Engineer: The target is yeast small ribosomal subunit protein eS10: MLIPKEDRKKIHQYLFQEGVVVAKKDFNQPKHDEIDTRNLFVIKALQSLTSKGYVKTQFSWQYYYYTLTDEGVEFLRTELNIPEGILPLTRLKNAPAERPRPSRGGPRRGGYRGRARD

The starting design is a 74-residue minibinder: GESFLAMGRKIVRQMDGEDLREARRVYRRFERIIRPAERRGDEALPHKEIPRSIRRILKISLINEKKRKARAHQ

The two are predicted to dock like this:
């Protein structure tokens, strides 16, 4: 299937930014719910990425659920010419290993994490 | 085949720790919307809120996976 370059870019940008795409299995739906392009283009573009190992597809009750793999992140970074310092919006605030923030909750200061830090 | 509730349960089982607590909170809210429709045997496509809730659970799962990989490198 031939997808216009501009529409393919919209799909790839959204997938890189969000890490997840959900598409209703409706080839006649004129627009995707979140991406400004045809729903059919979204499904076919993500199908292609899935066959290459860049996306995992789960299907249930007439919806496709696409999740970006680590390999897919690097592929899209190259395709979109995205600098290495920019990461997908999958809630990465800092270097993951050095900033264990929200999971523990407790404050670190003013009574900061005194109980849980040590 | 597979119901939205079964899919949601499968995803939540793959989580641990604090991420599991958040995912359970999201899933329980999702279940309150879905379970009545499933009991009625509704064969129509699910309401848009259902796939949106699953999307949120999947994003939490991705975040949790990255945290696990980061800890494994320490």
């Amino acid at each position: 299937m031939l997808i216009p370059k501009e529409d393919r870019k919209k799909i790839h940008q959204y997938l890189f930014q969000e890490g997840v795409v959900v598409a209703k299995k409706d080839f006649n739906q004129p627009k995707h719910d979140e991406i400004d392009t045809r729903n059919l283009f979204v499904i076919k573009a993500l199908q292609s990425l899935t066959s290459k190992g860049y996306v995992k597809t789960q299907f249930s009750w007439q919806y496709y659920y696409y999740t970006l793999t680590d390999e897919g992140v690097e592929f899209l970074r190259t395709e979109l010419n995205i600098p290495e310092g920019i990461l997908p919006l999958t809630r990465l605030k800092n270097a993951p290993a050095e900033r264990p923030r929200p999971s523990r909750g407790g404050p670190r200061r003013g009574g900061y994490r005194g109980r849980a830090r040590d | 085949g597979e119901s939205f509730l079964a899919m949601g349960r499968k995803i939540v089982r793959q989580m641990d720790g604090e991420d599991l607590r958040e995912a359970r909170r999201v899933y329980r809210r999702f279940e309150r919307i879905i379970r009545p429709a499933e009991r009625r045997g509704d064969e129509a496509l699910p309401h848009k809120e259902i796939p949106r809730s699953i999307r949120r659970i999947l994003k939490i799962s991705l975040i949790n996976e990255k945290k696990r990989k980061a800890r494994a490198h320490q």

Where do they meet?

Analyst: The binder's third helix lies across target strands bearing Val20, Val22, Tyr63 and Tyr65. Around them are the target's loop residue Trp61 and the acidic Glu18 and Asp70. None of these binders has been made or assayed; structures and outcomes alike are predictions.

Engineer: Binder Leu62, in the third helix, rests against target Gly19. What does L62V do to affinity?

Analyst: It lowers predicted affinity, and no reliable pose emerges. Valine may be too short to reach the target backbone at that glycine.

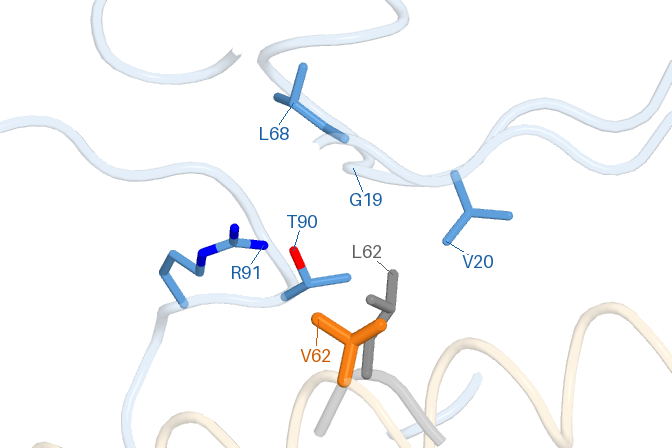
L62V, with the old side chain gray, the new one orange, and target residues including Gly19 and Val20 blue. Throughout, dashed lines are the polar contacts of just the one model drawn; the discussion ignores those that don't recur across predictions.

Engineer: Binder Met7 lies against target Gln58 and Tyr65. Binder Arg55 hydrogen-bonds to target Tyr14, pairs with Glu18 and touches Val22. Is M7R with R55V beneficial, detrimental or neutral?

Analyst: Detrimental, by prediction, with the binder's placement uncertain. Lost polar bonds or a charge in place of methionine could each be responsible.

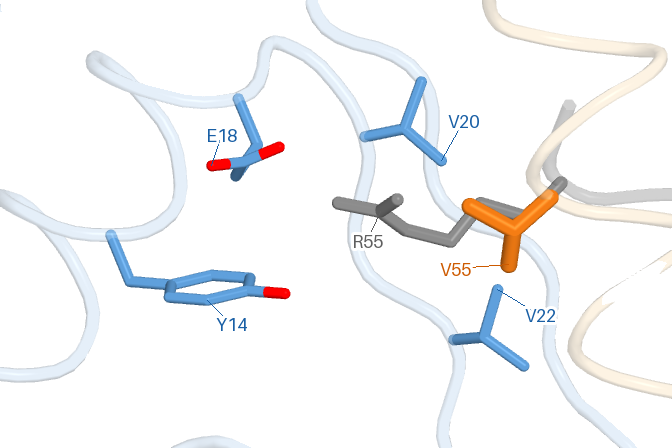
R55V beside target Tyr14, Glu18, Val20 and Val22.

Engineer: Binder Ala44, early in the third helix, just grazes target Trp61. Is A44G an upgrade?

Analyst: No, it's a predicted downgrade, without a dependable pose. Glycine's flexibility may loosen the helix.

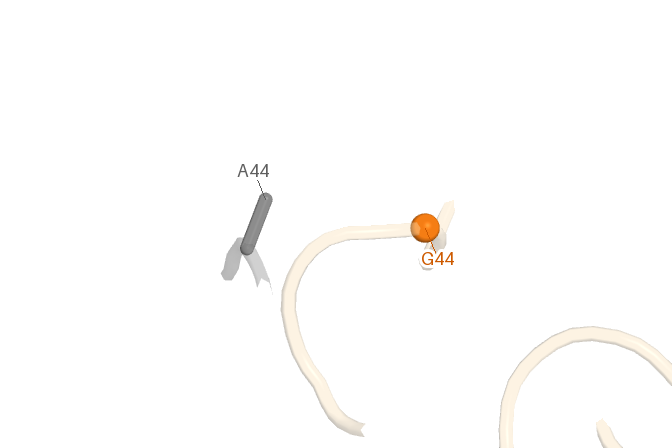
A44G laid onto the earlier pose, with no target residue close enough to draw.

Engineer: Binder Lys59 forms a salt bridge with target Glu18 and leans on Val20. Is the K59G variant a poorer binder?

Analyst: Yes, it is predicted to be poorer, and its pose is unresolved. Glycine offers neither the charge nor the carbon chain for those contacts, and probably weakens the third helix too.

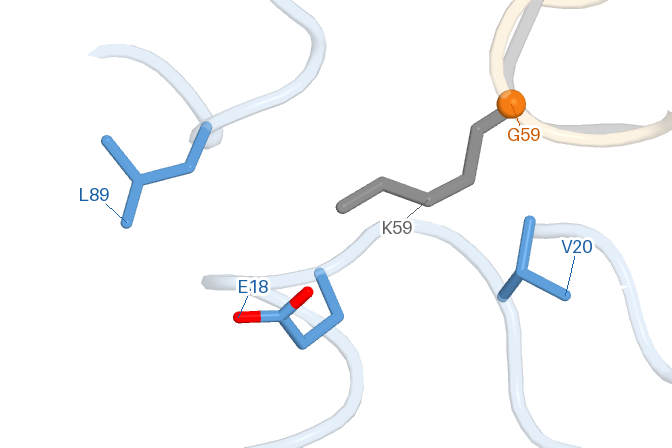
K59G on the earlier pose, with target Glu18, Val20 and Leu89.

Engineer: Binder Asp19, in the second helix, has no stable target contact. True or false: with D19H, the binder no longer binds as well.

Analyst: True, it is expected to bind less well. No clear pose results, and the contacts don't explain the loss. The starting sequence remains the working design.

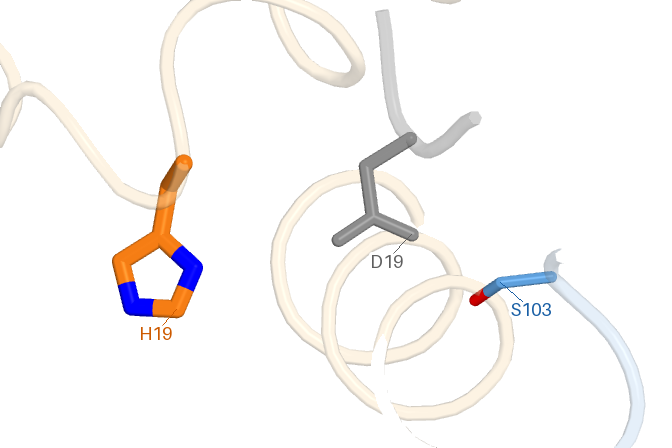
D19H on the earlier pose, with target Ser103.

Engineer: Binder Met7, in the first helix, touches target Gln58 and Tyr65, while binder Glu38, in the second, touches target Trp61. What do M7N and E38W do together?

Analyst: They lower computed affinity and leave the pose in doubt. Both trials that make position 7 polar fare worse, suggesting a hydrophobic preference, but each includes another mutation.

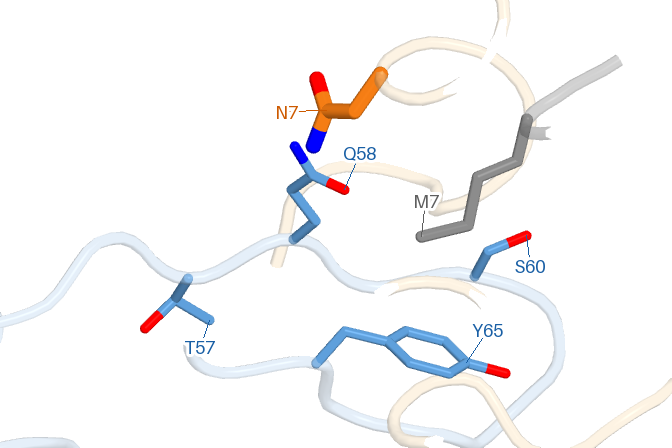
M7N on the earlier pose, with target Gln58, Ser60 and Tyr65.

Engineer: Binder Ile54, in the third helix, sits against target Tyr65. Which label fits I54M: beneficial, detrimental or neutral?

Analyst: Beneficial, with a large predicted gain, so it joins the working design. Met54 still meets Tyr65, and its longer, flexible side chain probably fits the ring better than branched isoleucine. The gain comes despite binder Glu65 now approaching the similarly charged target Asp70.

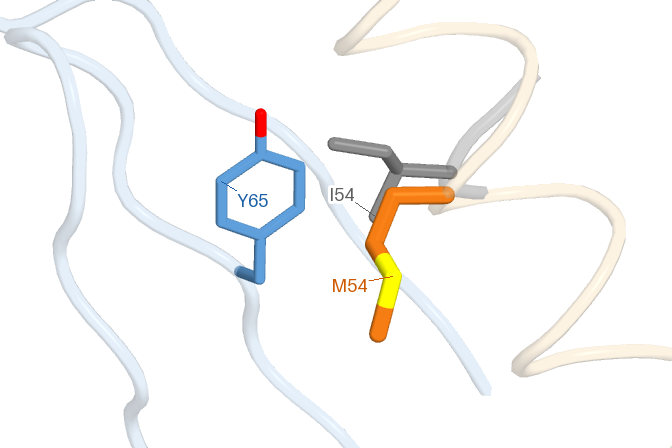
I54M beside target Tyr65.

Engineer: Binder Glu18 has no lasting target contact, and binder Ile50 brushes target Trp61 and Tyr65. Is E18F with I50Y an upgrade?

Analyst: No, it's a steep predicted downgrade. Tyr50 packs against both rings, but the pose moves: binder Glu38 and Leu45 leave target Trp61, and Leu45 also leaves target Tyr63. Tyrosine may crowd this patch, though E18F could contribute.

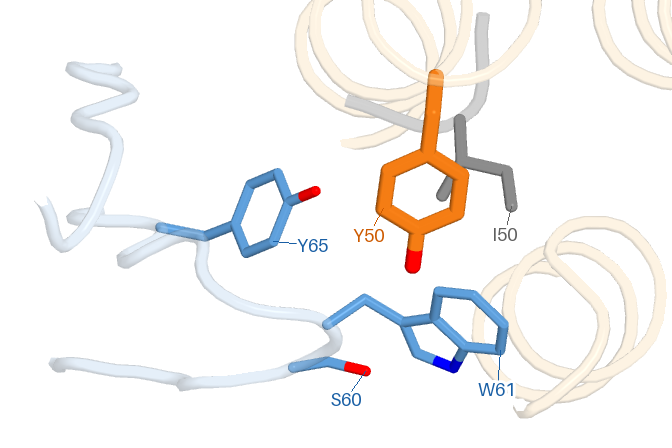
I50Y with target Ser60, Trp61 and Tyr65.

Engineer: In the binder's second helix, Glu18 lacks a steady partner and Ile34 touches target Trp61. Does E18W with I34V make a poorer binder?

Analyst: Yes, far poorer in the prediction, with no trustworthy pose. Valine may cover Trp61 less well, or an aromatic at binder position 18 may be unfavorable. Neither effect is isolated.

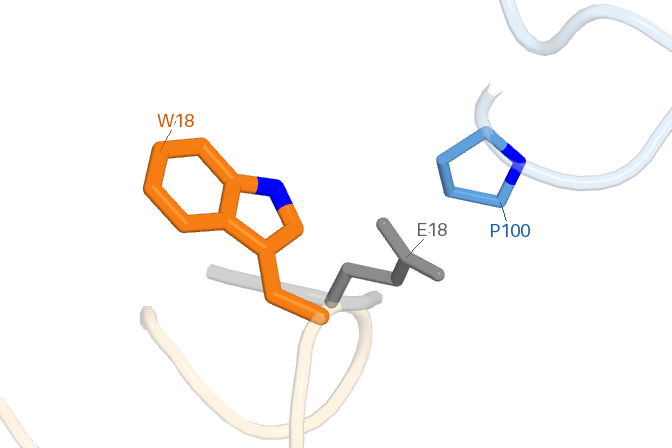
E18W on the earlier pose, with target Pro100.

Engineer: Binder Lys66, late in the third helix, only skims target Pro88 and Leu92. True or false: K66I weakens binding.

Analyst: True, predicted binding falls sharply and the pose becomes uncertain. Such faint contacts don't explain that, though this peripheral position may prefer a polar residue.

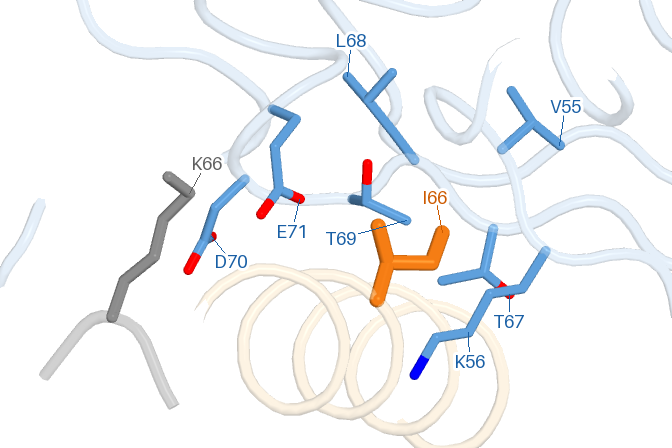
K66I on the earlier pose, with target residues including Lys56, Asp70 and Glu71.

Engineer: What does K66F do at that same lightly touching lysine?

Analyst: It greatly lowers modelled affinity, again without a settled pose. Two differently shaped hydrophobic residues lose, suggesting that polarity or charge matters more here than shape.

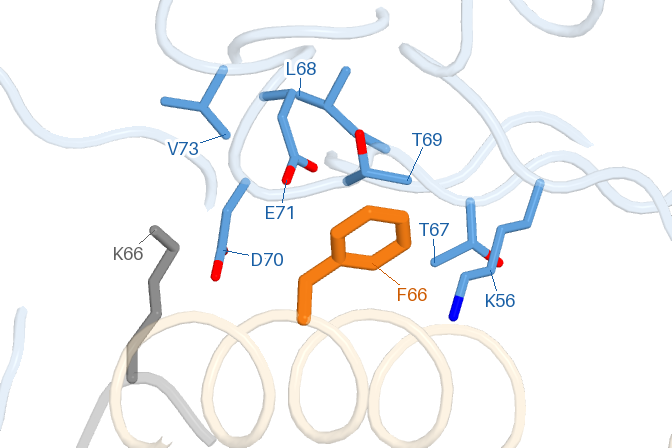
K66F on the earlier pose, with target residues including Thr67, Asp70 and Glu71.

Engineer: Binder Arg55 now bridges target Glu18 and Glu34, besides bonding to Tyr14 and touching Val22. How would you label R55I?

Analyst: Strongly detrimental to predicted binding, with no reliable placement. Isoleucine can make neither the salt bridges nor the hydrogen bond, which likely explains the loss.

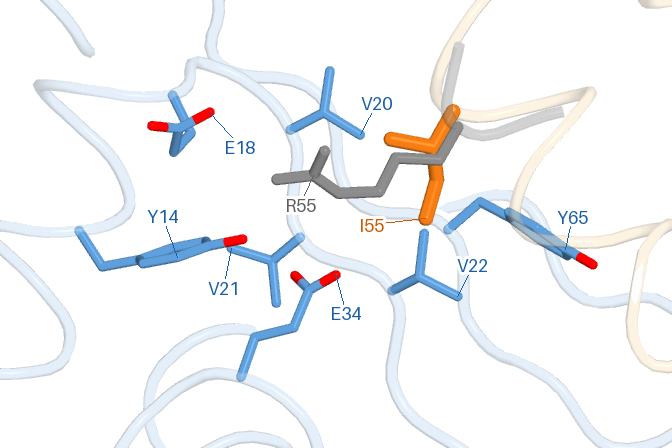
R55I on the earlier pose, with target Tyr14, Glu18, Val22 and Glu34.

Engineer: Binder Ile34 rests on target Trp61. Is I34K an upgrade over the working design?

Analyst: No, it's a large computed downgrade, and the pose is unclear. A charged lysine may disrupt hydrophobic packing against the tryptophan or within the binder.

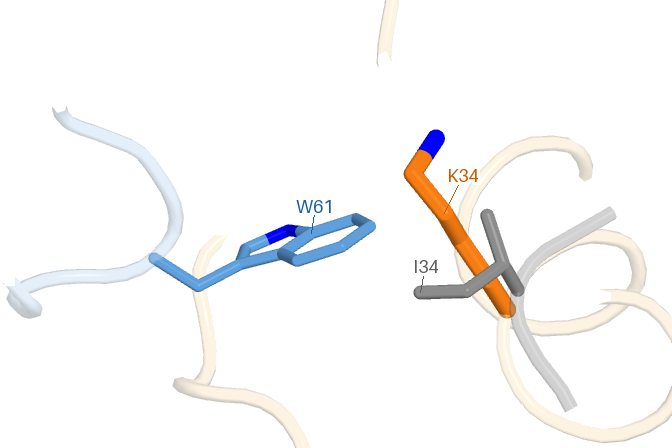
I34K on the earlier pose, with target Trp61.

Engineer: Binder Glu65, in the third helix, sits near target Asp70, acid beside acid. Is the E65R variant a poorer binder?

Analyst: No, it is predicted to be about equivalent, and isn't kept. Arg65 forms a salt bridge with Asp70 and the pose shifts. A bridge exposed to water may add little.

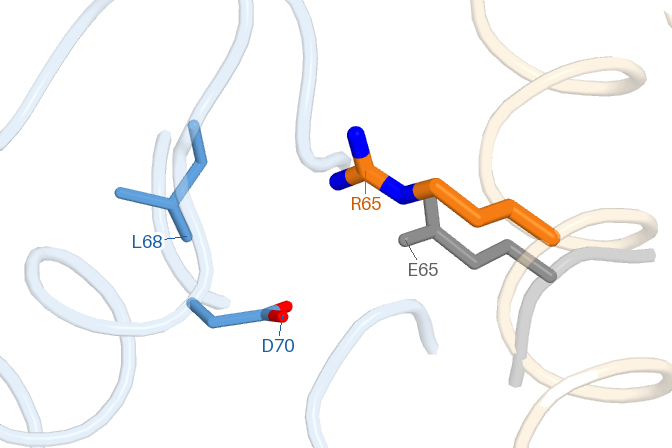
E65R with target Leu68 and Asp70.

Engineer: Binder Glu2, in the opening loop, now grazes target Gln58. True or false: with E2M, the binder binds less well.

Analyst: True, much less well by prediction. The pose changes, giving Met2 a backbone hydrogen bond to target Ser60 and bringing binder Leu62 and Lys66 against target Thr90 and Arg91, respectively. However, binder Ala37 and Pro46 leave target Trp61, and binder Arg55 loses its bridge to target Glu18. Those losses may outweigh the gains.

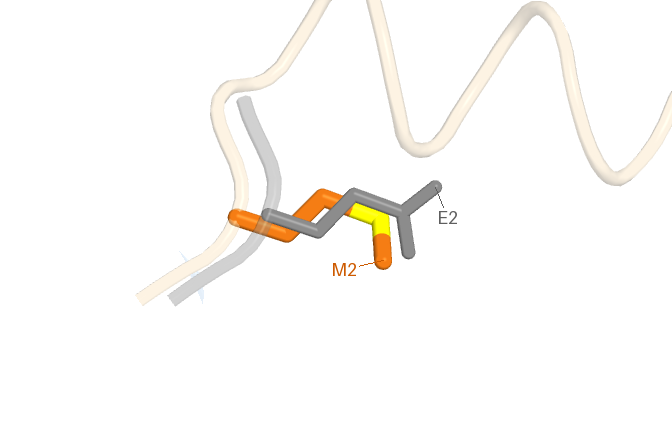
E2M with the old binder laid onto the new pose and no target residue close enough to draw.

Engineer: Binder Asp42, in the loop before the third helix, has a backbone hydrogen bond with target Trp61. What does D42L do to affinity?

Analyst: It cuts predicted affinity severely, leaving no convincing pose. Aspartate often stabilizes turns and helix starts, so it may hold the loop in shape for that bond.

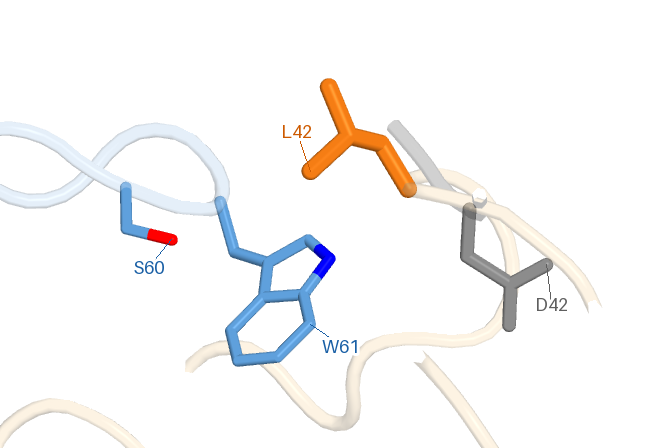
D42L on the earlier pose, with target Ser60 and Trp61.

Engineer: Binder Phe4, in the first helix, contacts target Ser60, Trp61 and Tyr65. Binder Arg55 engages target Tyr14, Glu18, Glu34 and Val22. Is F4P with R55K beneficial, detrimental or neutral?

Analyst: Highly beneficial in the prediction, and both enter the working design. Lys55 keeps arginine's partners and adds target Val20, while Pro4 touches only Trp61. Binder Glu2 gains a backbone hydrogen bond to target Ser60, and binder Ser3 meets Trp61. Binder Ile34 and Pro46 leave that ring, and binder Leu45 leaves target Tyr63. Proline may reshape the helix start, and lysine may fit more snugly, but the credit can't be divided.

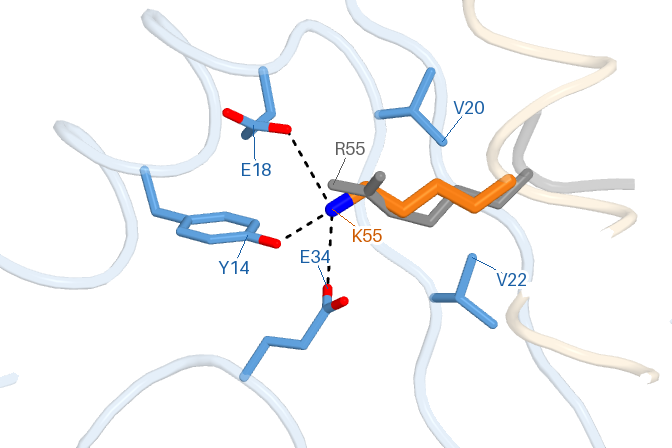
R55K with target Tyr14, Glu18, Val20, Val22 and Glu34.

Engineer: Binder Pro46, early in the third helix, now lacks a consistent target contact. Is P46M an upgrade?

Analyst: Yes, it's a predicted upgrade, and is carried forward. Met46 lies against target Trp61, and binder His47 gains contacts with target Lys24, Trp61 and Gln62, although binder Ser3 loses the ring. Methionine's reach probably helps, and removing proline may let the helix settle closer.

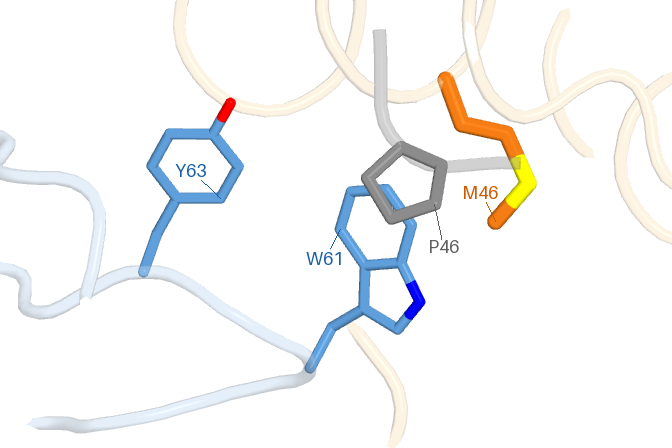
P46M with target Trp61 and Tyr63.

Engineer: Binder Ile63 touches target Leu89, while binder Lys66 now has no regular partner. Does I63R with K66S make a poorer binder?

Analyst: No, predicted binding is about the same, so the working design stands. Arg63 only brushes target Thr90 and Leu92, and Ser66 meets target Arg91. Binder Lys59 and Leu62 pick up Thr90, while Leu62 leaves Leu89. These exchanges seem to cancel.

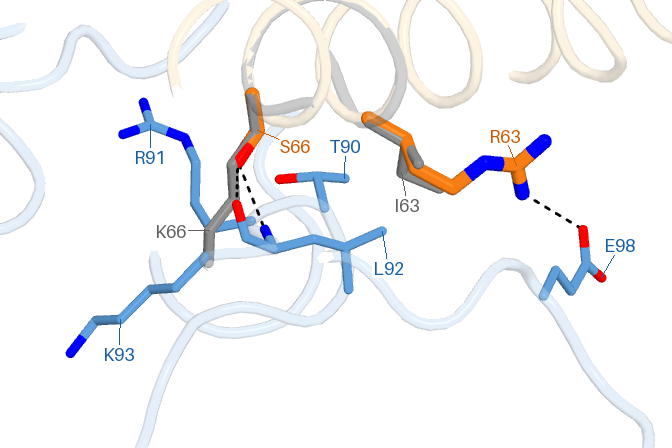
I63R and K66S, with the old binder on the new pose, near target Thr90, Arg91 and Leu92.

Engineer: Which design is best overall?

Analyst: The one carrying F4P, P46M, I54M and R55K, which has a confidently modelled interface and is predicted to bind far better than the start: GESPLAMGRKIVRQMDGEDLREARRVYRRFERIIRPAERRGDEALMHKEIPRSMKRILKISLINEKKRKARAHQ

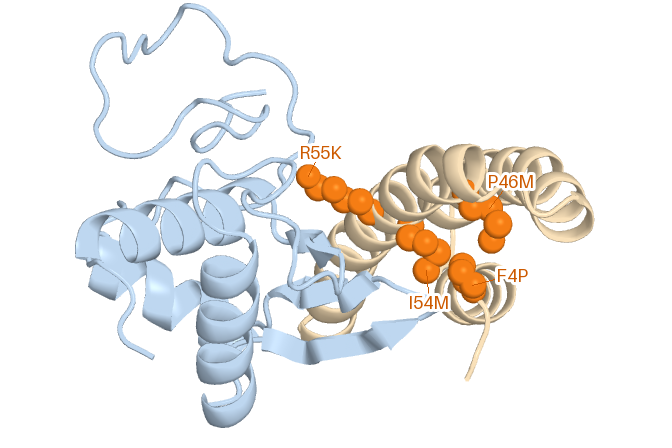
The final complex, with the target pale blue, the binder pale orange and side chains that differ from the start as orange spheres.

Engineer: What does this target want from a binder?

Analyst: The predictions favor flexible hydrophobic side chains on the target's aromatic rings: binder Met54 on Tyr65 and binder Met46 on Trp61. Binder Pro4, Met7, His47, Ile50 and Pro51 surround that patch, with His47 hydrogen-bonding to target Tyr63. Further along, binder Leu58 and Leu62 cover target Val20 and Gly19.

They also favor long, positive side chains at binder positions 55 and 59, both pairing with target Glu18, and 55 also reaching target Glu34 and Tyr14. An extra bridge to target Asp70, which binder Lys69 engages in the final design, brings no clear predicted gain.

In the binder, the predictions argue against glycine at 44 or 59, a shorter residue at 62, and hydrophobic replacements at 2, 42, 55 or 66. They also disfavor lysine at 34, at least while that position touches target Trp61. New contacts appear worthwhile only when the rest of the interface can accommodate them.